# Fitting a nanobody to a YbaB/EbfC family protein

Methionine and leucine offer a binder oily, flexible surfaces but few directional bonds. Lysine and glutamine offer such bonds, but water competes for them. This largely helical site on a bacterial YbaB/EbfC family nucleoid-associated protein mixes both kinds of chemistry, so a binder has to cover the grease while satisfying the polar groups beside it.

The target: MASFGKLGELYKMQKEAREMQKKMKALIIDGESKDGLVVVSINGTQEIEDVSIEDSLLSVDRKDDLIKRLKQAAKAANKKLQKEMMKDMDMGKLKGMLGM

The starting nanobody: EVQLVESGGGLVQPGGSLRLSCAASDYTDTFAAVGWYRQAPGKGREFVAAILWDGTTLYADSVKGRFTISRDNSKNTVYLQMNSLRAEDTAVYYCAALDLGLPPTLYWGQGTQVTVSS

In silico complex, binder last:
Amino acid sequence: MASFGKLGELYKMQKEAREMQKKMKALIIDGESKDGLVVVSINGTQEIEDVSIEDSLLSVDRKDDLIKRLKQAAKAANKKLQKEMMKDMDMGKLKGMLGM
Amino acid sequence: EVQLVESGGGLVQPGGSLRLSCAASDYTDTFAAVGWYRQAPGKGREFVAAILWDGTTLYADSVKGRFTISRDNSKNTVYLQMNSLRAEDTAVYYCAALDLGLPPTLYWGQGTQVTVSS
């Protein structure tokens, strides 16, 4: 048996993995604090790409306010990412989770 | 933090109709699914209907054509319109929401009684 077919299969798997990672890294999700003063941007692999902070939060007296909004923004970004991932969810798996 | 509150249960004659409501503390389209289950006395809880985040609806075979699930995101509410009710529909009806966090979690309401009886 030639091993050529196994090498082709490995190449296909590696290509698909690289394309999936490229797709996930290209997906950018912005989550905001409730008042919009902080925005956290993550990619599909959950790496932080950027954080935007309104200048009014950049003083020593506003430290707790900044932390609160950072937490809100990060939570919002992760929630949106979960929603985006649901678009590709296998219907059979979802039906199983529902007990169908 | 997720809270689900059912309403609309009651006593109804065979052939009648009821509309159940499930009010959620969060937007209903942020869950993978929001739906209804029911449990008759002495039986396990069984799936009735669900509406997915994308609006797709799913029904148990026993209720297809008689029950309709719908969602109003402006009110964070999911509805179950139950028509042509039968004695075998008698059960406690539970609202449930599937969150695909880590781990995936199914949240439950407290239930509302539906009784179909002459």
């Amino acid at each position: 048996m030639a091993s050529f077919g196994k090498l082709g299969e490995l190449y296909k798997m590696q290509k698909e993995a690289r394309e999936m990672q490229k797709k996930m890294k290209a997906l950018i999700i912005d989550g905001e604090s409730k008042d919009g003063l902080v925005v956290v941007s993550i990619n599909g692999t959950q790496e932080i790409e950027d954080v935007s902070i309104e200048d009014s939060l950049l003083s020593v007296d506003r430290k707790d306010d900044l932390i609160k909004r950072l937490k809100q923004a990060a939570k919002a970004a992760n929630k949106k990412l979960q929603k985006e991932m649901m678009k590709d969810m296998d219907m059979g798996k979802l039906k199983g989770m529902l007990g169908m | 933090e997720v809270q689900l509150v059912e309403s609309g249960g009651g006593l109804v004659q065979p052939g009648g109709s009821l509309r159940l409501s499930c009010a959620a503390s969060d937007y209903t389209d942020t869950f993978a699914a929001v739906g209804w289950y029911r449990q008759a006395p002495g039986k396990g809880r069984e799936f009735v209907a669900a509406i997915l985040w994308d609006g797709t609806t799913l029904y148990a075979d026993s209720v297809k054509g008689r029950f309709t699930i719908s969602r109003d995101n402006s009110k964070n509410t999911v509805y179950l319109q139950m028509n042509s009710l039968r004695a075998e529909d008698t059960a406690v009806y539970y609202c449930a929401a599937l969150d695909l966090g880590l781990p995936p979690t199914l949240y439950w309401g407290q239930g509302t009684q539906v009784t179909v009886s002459s």

Numbering runs sequentially along each chain and follows no antibody scheme. All structures and outcomes here come from computer prediction, with nothing measured in an assay.

At the start, the binder's Leu100 in CDR3 lies against target Met86, Met89 and Met97. Its CDR2 and framework cover the target's C-terminal stretch, and its Asp29 in CDR1 forms a salt bridge with target Lys83. Each round makes substitutions in the binder and compares the result with the incumbent, the best design so far.

Round 1. A50I+W53V+L98V is set against the starting design, and its predicted binding is about the same. The binder shifts position. Its Ile50 meets target Leu98 more fully than alanine did, while Val53 trades tryptophan's contacts with target Met86 and Lys87 for Lys79, Gln82 and Lys83. Binder Val98 keeps target Leu98 but loses Met97. Gains and losses may cancel, and none of the substitutions is kept.

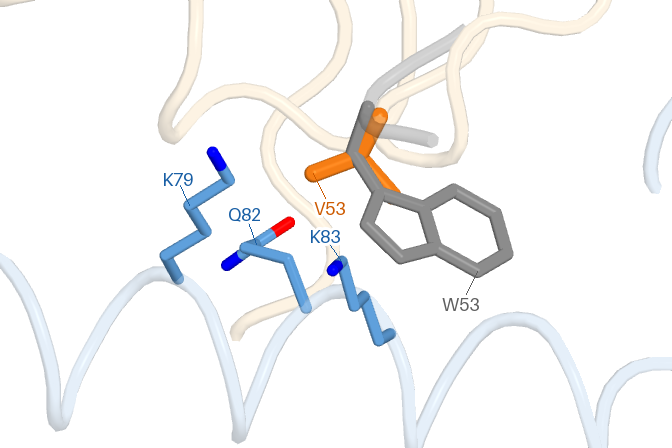
W53V near target Lys79, Gln82 and Lys83, with the old binder laid onto the new pose, the old side chain gray, the new one orange and target residues blue. Only one of the repeated predictions is pictured each time, with dashes for its possible hydrogen bonds; only those that persist from model to model count as bonds in the text.

Round 2. Per the model, L58T probably lowers affinity. The binder's Leu58, in CDR2, rests against target Lys95 and Met100, and with threonine the model cannot place the binder reliably. A shorter, more polar side chain plausibly covers that patch less well. Leucine stays.

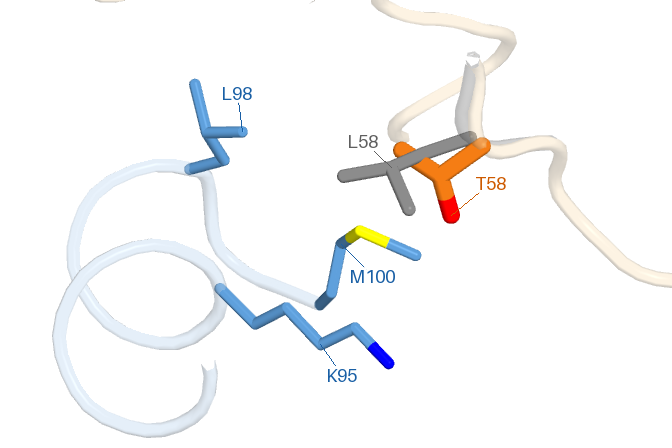
L58T near target Lys95, Leu98 and Met100, with the variant laid onto the earlier pose.

Round 3. L98Q looks, in the prediction, like neither a better nor a worse binder. Glutamine at this CDR3 position touches target Met97 and Leu98 just as leucine does, although binder Asp29 loses its salt bridge. The position seems to tolerate a polar tip, but the incumbent stands.

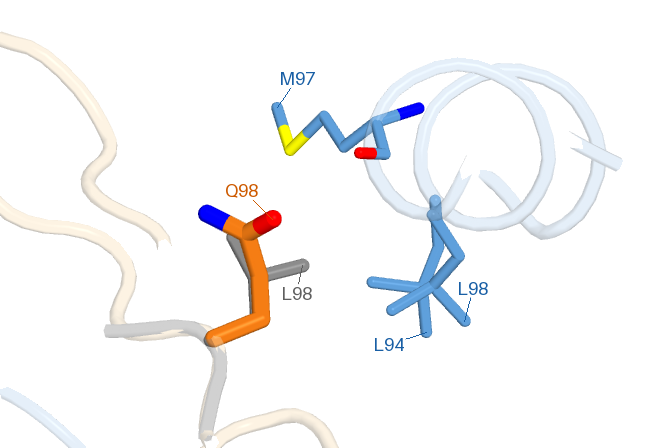
L98Q beside target Leu94, Met97 and Leu98, with the old binder laid onto the new pose.

Round 4. With W53S, the modelled interaction is roughly preserved. Serine only grazes target Met86, where the CDR2 tryptophan lay against Met86 and Lys87. Elsewhere, binder Tyr27 reaches target Lys75 and the backbone of binder Ala32 hydrogen-bonds to target Gln82, while some other contacts lapse. The large ring appears dispensable, but removing it gains nothing, so it stays.

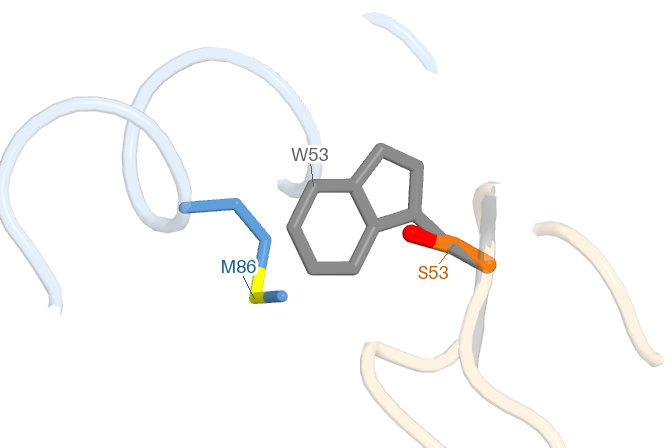
W53S beside target Met86, with the old binder laid onto the new pose.

Round 5. T30S+W53S+G101Y is predicted to bind about as well as the incumbent. The pose moves, and binder Tyr101 lies against target Gln46, Asn78 and Leu81, hydrogen-bonding to the Asn78 backbone, where glycine only brushed Gln82. Binder Ser30 gains a backbone hydrogen bond to target Gln82, and Ser53 again makes little contact. The new contacts bring no net benefit, and the set is dropped.

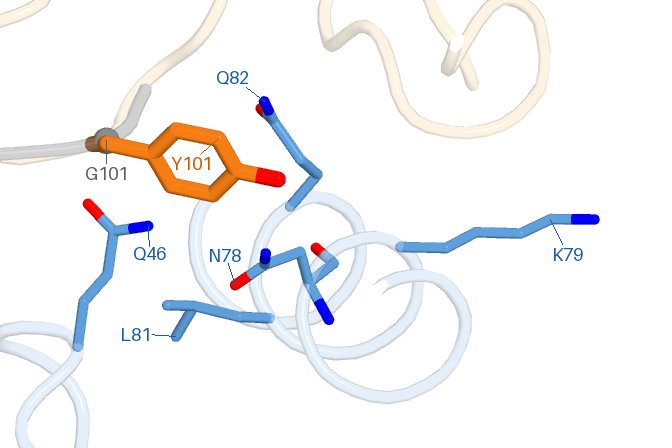
G101Y among target Gln46, Asn78, Lys79, Leu81 and Gln82, with the old binder laid onto the new pose.

Round 6. The model suggests that L100K weakens binding. Binder Leu100 nestles among target Met86, Met89 and Met97, and the lysine variant yields no dependable pose. Burying a charge among methionines would be costly, which is a likely explanation. Leucine is retained.

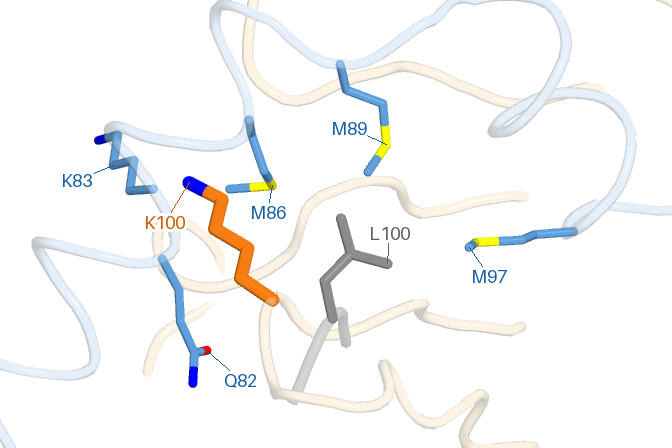
L100K near target Gln82, Lys83, Met86, Met89 and Met97, with the variant laid onto the earlier pose.

Round 7. L102Y looks like a far better binder in the model. Leucine at this CDR3 position has no consistent partner, whereas tyrosine lies against target Met20, Gln21, Met24 and Thr45, and its backbone hydrogen-bonds to that of target Gly44. Nearby, binder Asp99 bonds to target Gln46 and the binder's Leu100 backbone to target Gln82. Binder Asp29 switches from target Lys83 to Lys75, and binder Ala33 and Leu52 lose contacts with target Leu98 and Met91, respectively. The broad ring seems to anchor the loop on a previously unused patch. This variant becomes the incumbent.

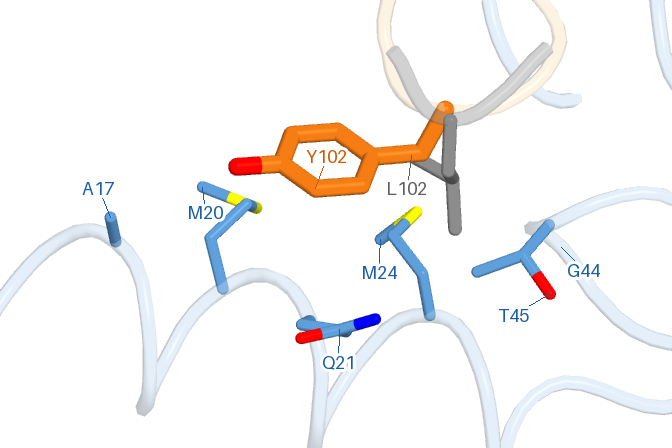
L102Y among target Ala17, Met20, Gln21, Met24, Gly44 and Thr45, with the old binder laid onto the new pose.

Round 8. D29E leaves the computed interaction about as strong as before. The longer glutamate keeps the salt bridge to target Lys75 and adds side-chain contact with Lys75 and Lys79. Either acid appears to serve beside these lysines, and the incumbent is unchanged.

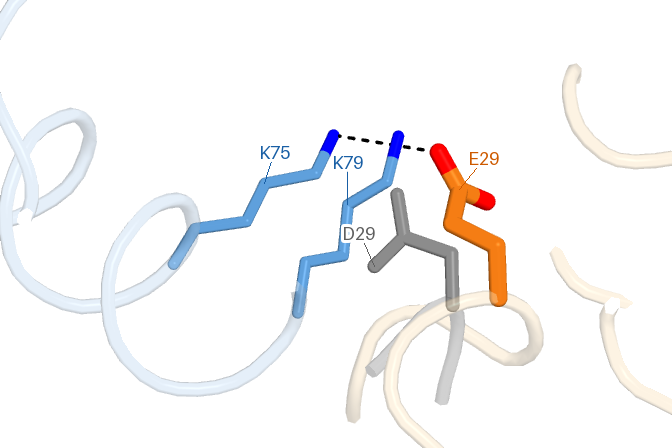
D29E beside target Lys75 and Lys79.

Round 9. Set against the incumbent, F31Y is essentially indistinguishable in predicted binding. Both rings at this CDR1 position only skim target Gln82, and the added hydroxyl finds no target partner. The substitution is not adopted.

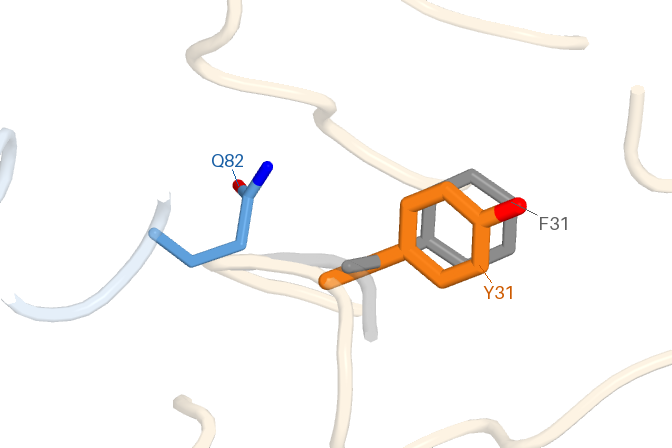
F31Y near target Gln82.

Round 10. Per the model, D26W+D29E+Y102D probably lowers affinity sharply. Binder Trp26 reaches target Ala74, where aspartate had no lasting contact, and Glu29 keeps the bridge to target Lys75. Binder Asp102 still touches target Met24 and Thr45 but gives up Met20, Gln21 and the backbone bond to Gly44. Losing the ring is the likeliest cause, though this combination cannot isolate it. The incumbent stands.

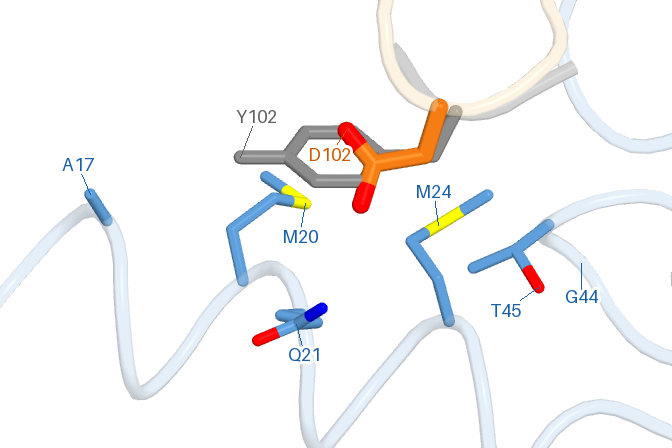
Y102D among target Ala17, Met20, Gln21, Met24, Gly44 and Thr45.

Round 11. L100Y looks like a far worse binder in the prediction. In the incumbent, binder Leu100 fits among target Met85, Met86, Met89 and Met97 while its backbone bonds to Gln82. With tyrosine, the model finds no convincing arrangement. Together with the lysine result, this suggests a pocket suited to a compact, nonpolar side chain. Leucine stays.

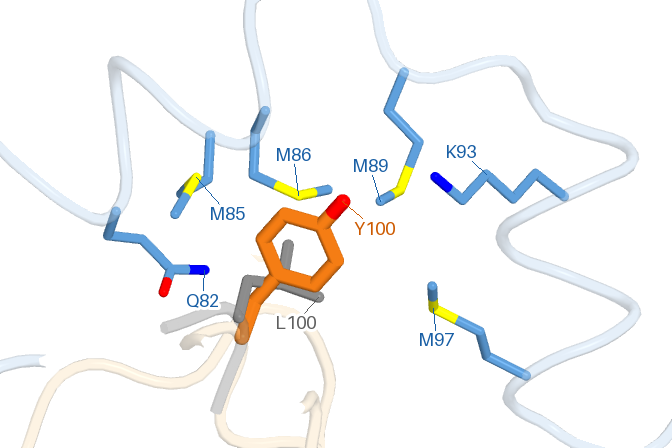
L100Y near target Gln82, Met85, Met86, Met89, Lys93 and Met97.

Round 12. With D29E+T30I+F31Y, the modelled interaction is strengthened. Binder Glu29 now forms salt bridges with both Lys75 and Lys79 of the target. Where binder Thr30 touched those lysines, Ile30 lies against target Lys75 and Asn78 and makes a backbone hydrogen bond to Gln82. Binder Tyr31 still only skims that glutamine. D29E and F31Y were each neutral alone, which points toward isoleucine, perhaps because it suits the oily stem of a lysine. However, T30I is not tested alone, and the effect may need the combination. All three pass into the new incumbent.

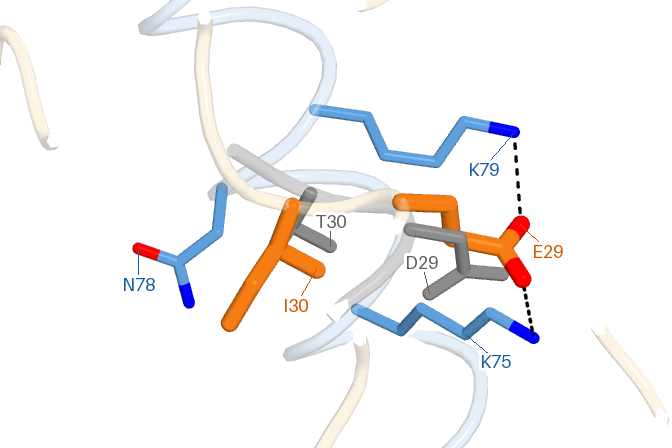
T30I and D29E beside target Lys75, Asn78 and Lys79.

Round 13. Y31S+G101P+Y102F is compared with the incumbent, and its predicted binding is far inferior. No trustworthy pose emerges. On the binder, serine removes a ring that hardly touched the target, proline constrains the CDR3 backbone, and phenylalanine removes the hydroxyl from the ring beside target Met20, Gln21 and Met24. Their effects cannot be separated, so this does not show that the hydroxyl is essential. None is kept.

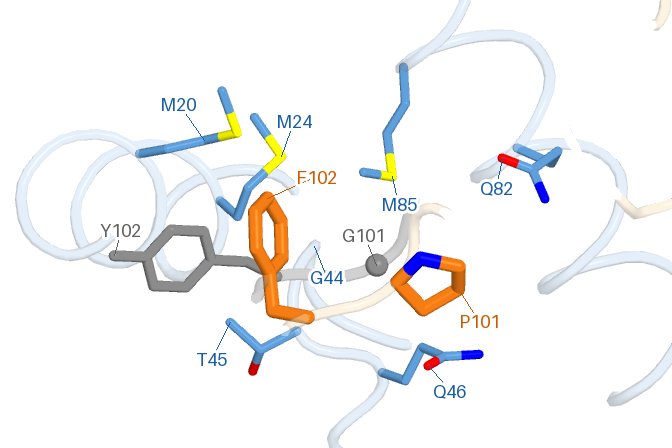
Y102F and G101P near target Met20, Met24, Gly44, Thr45, Gln46, Gln82 and Met85.

Round 14. According to the model, Y102E probably cuts affinity steeply. Binder Tyr102 covers the target's Met20 and Met24 patch, and with glutamate the complex is no longer confidently placed. This single substitution supports the reading of round 10: an acid seems a poor replacement for a broad ring on a partly oily surface. Tyrosine stays.

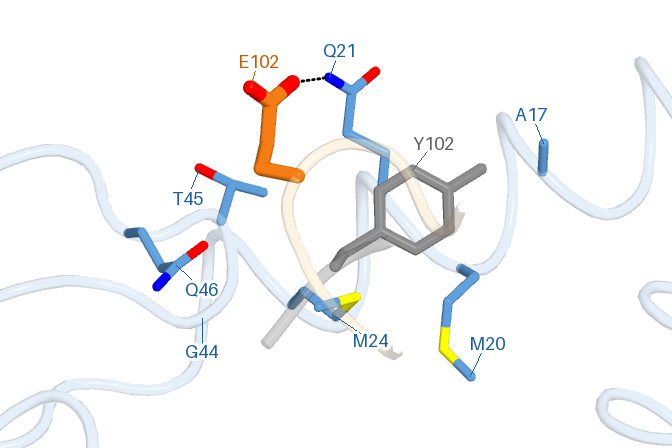
Y102E near target Ala17, Met20, Gln21, Met24, Gly44, Thr45 and Gln46.

Round 15. L58P looks like a worse binder in the model. Proline still touches target Met100, as leucine does, while contact with target Leu98 passes from binder Phe47 to Ala33. These contacts do not explain the loss well. Proline and threonine are both shorter than leucine, so reach may matter, and proline could also disturb the backbone. The incumbent holds.

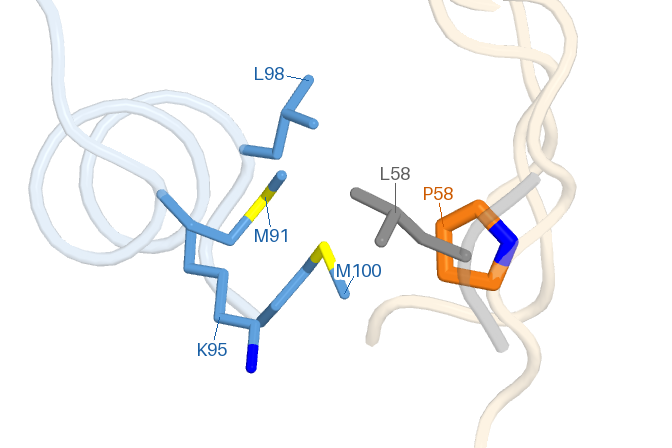
L58P near target Met91, Lys95, Leu98 and Met100.

Round 16. With G101A, the predicted interaction is greatly weakened. Binder Gly101 sits lightly against target Gly44, Gln46, Leu81 and Gln82. Alanine presses against Gln46, and binder Asp99 loses its hydrogen bond to that residue. Tyrosine was tolerated here in round 5, but in a shifted pose without Tyr102. The need for glycine's small size or flexibility may therefore be specific to the present loop arrangement. Glycine is retained.

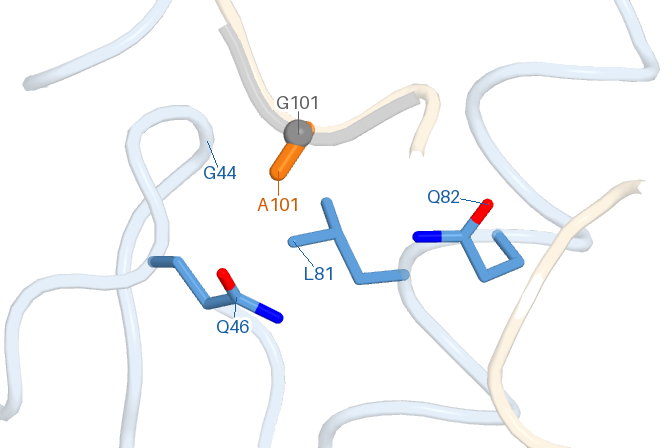
G101A among target Gly44, Gln46, Leu81 and Gln82.

Round 17. A50V is set against the incumbent, and its computed binding is superior. Alanine in CDR2 scarcely reaches target Leu98, whereas valine rests against it. Binder Ile30 also gains target Lys79, while binder Phe47 lets go of target Leu98. Valine plausibly fills a small hydrophobic gap. Isoleucine made the same contact in round 1 without a net gain, but alongside other substitutions and in a different pose. A50V joins the incumbent.

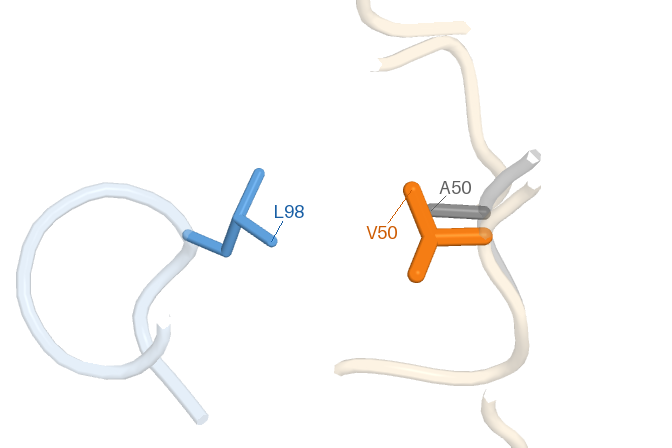
A50V beside target Leu98.

Round 18. Per the model, G101A probably lowers affinity on the Val50 background too. Alanine again meets target Gln46. This time the contact lost is between binder Ala32 and target Met86, while binder Ala33 gains target Leu98. The broken Asp99 bond in round 16 is thus unlikely to be the whole explanation, and crowding or loop strain may be common to both. Glycine stays.

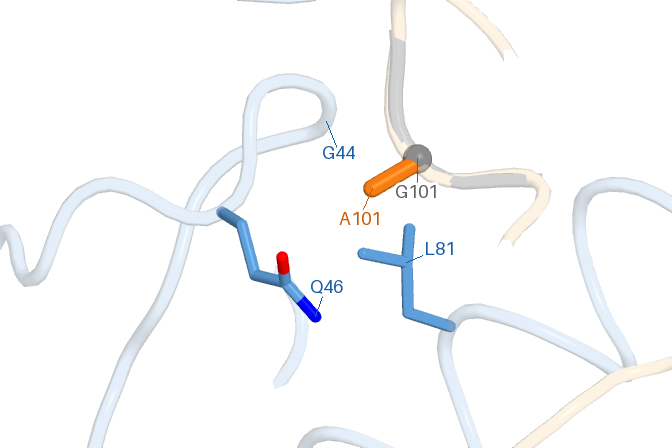
G101A near target Gly44, Gln46 and Leu81.

The best design overall comes from round 17 and carries D29E+T30I+F31Y+A50V+L102Y. It is predicted to bind far better than the starting nanobody, with a confidently modelled interface.

Its sequence: EVQLVESGGGLVQPGGSLRLSCAASDYTEIYAAVGWYRQAPGKGREFVAVILWDGTTLYADSVKGRFTISRDNSKNTVYLQMNSLRAEDTAVYYCAALDLGYPPTLYWGQGTQVTVSS

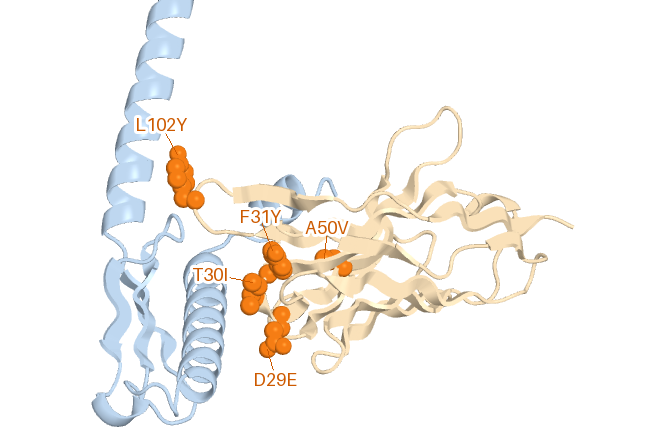
The final complex, with the target pale blue, the binder pale orange and the side chains that differ from the start as orange spheres.

On this target, the predictions favor an interface anchored by CDR3. They call for tyrosine at binder position 102, against target Met20, Gln21, Met24 and Thr45, and leucine at 100, among target Met85, Met86, Met89 and Met97. With Tyr102 in place, glycine is preferred between them. This arrangement lets the loop hydrogen-bond to target Gly44, Gln46 and Gln82.

Around that anchor, the predictions favor valine at binder position 50 against target Leu98, and leucine at 58 against target Met100. Along the target's Lys75 to Lys79 stretch, they favor binder Glu29 and Ile30, adopted together with Tyr31. Binder positions 53 and 98 appear more forgiving, at least in the starting design. The substitutions to avoid are acids at 102, lysine or tyrosine at 100, alanine at 101, and threonine or proline at 58.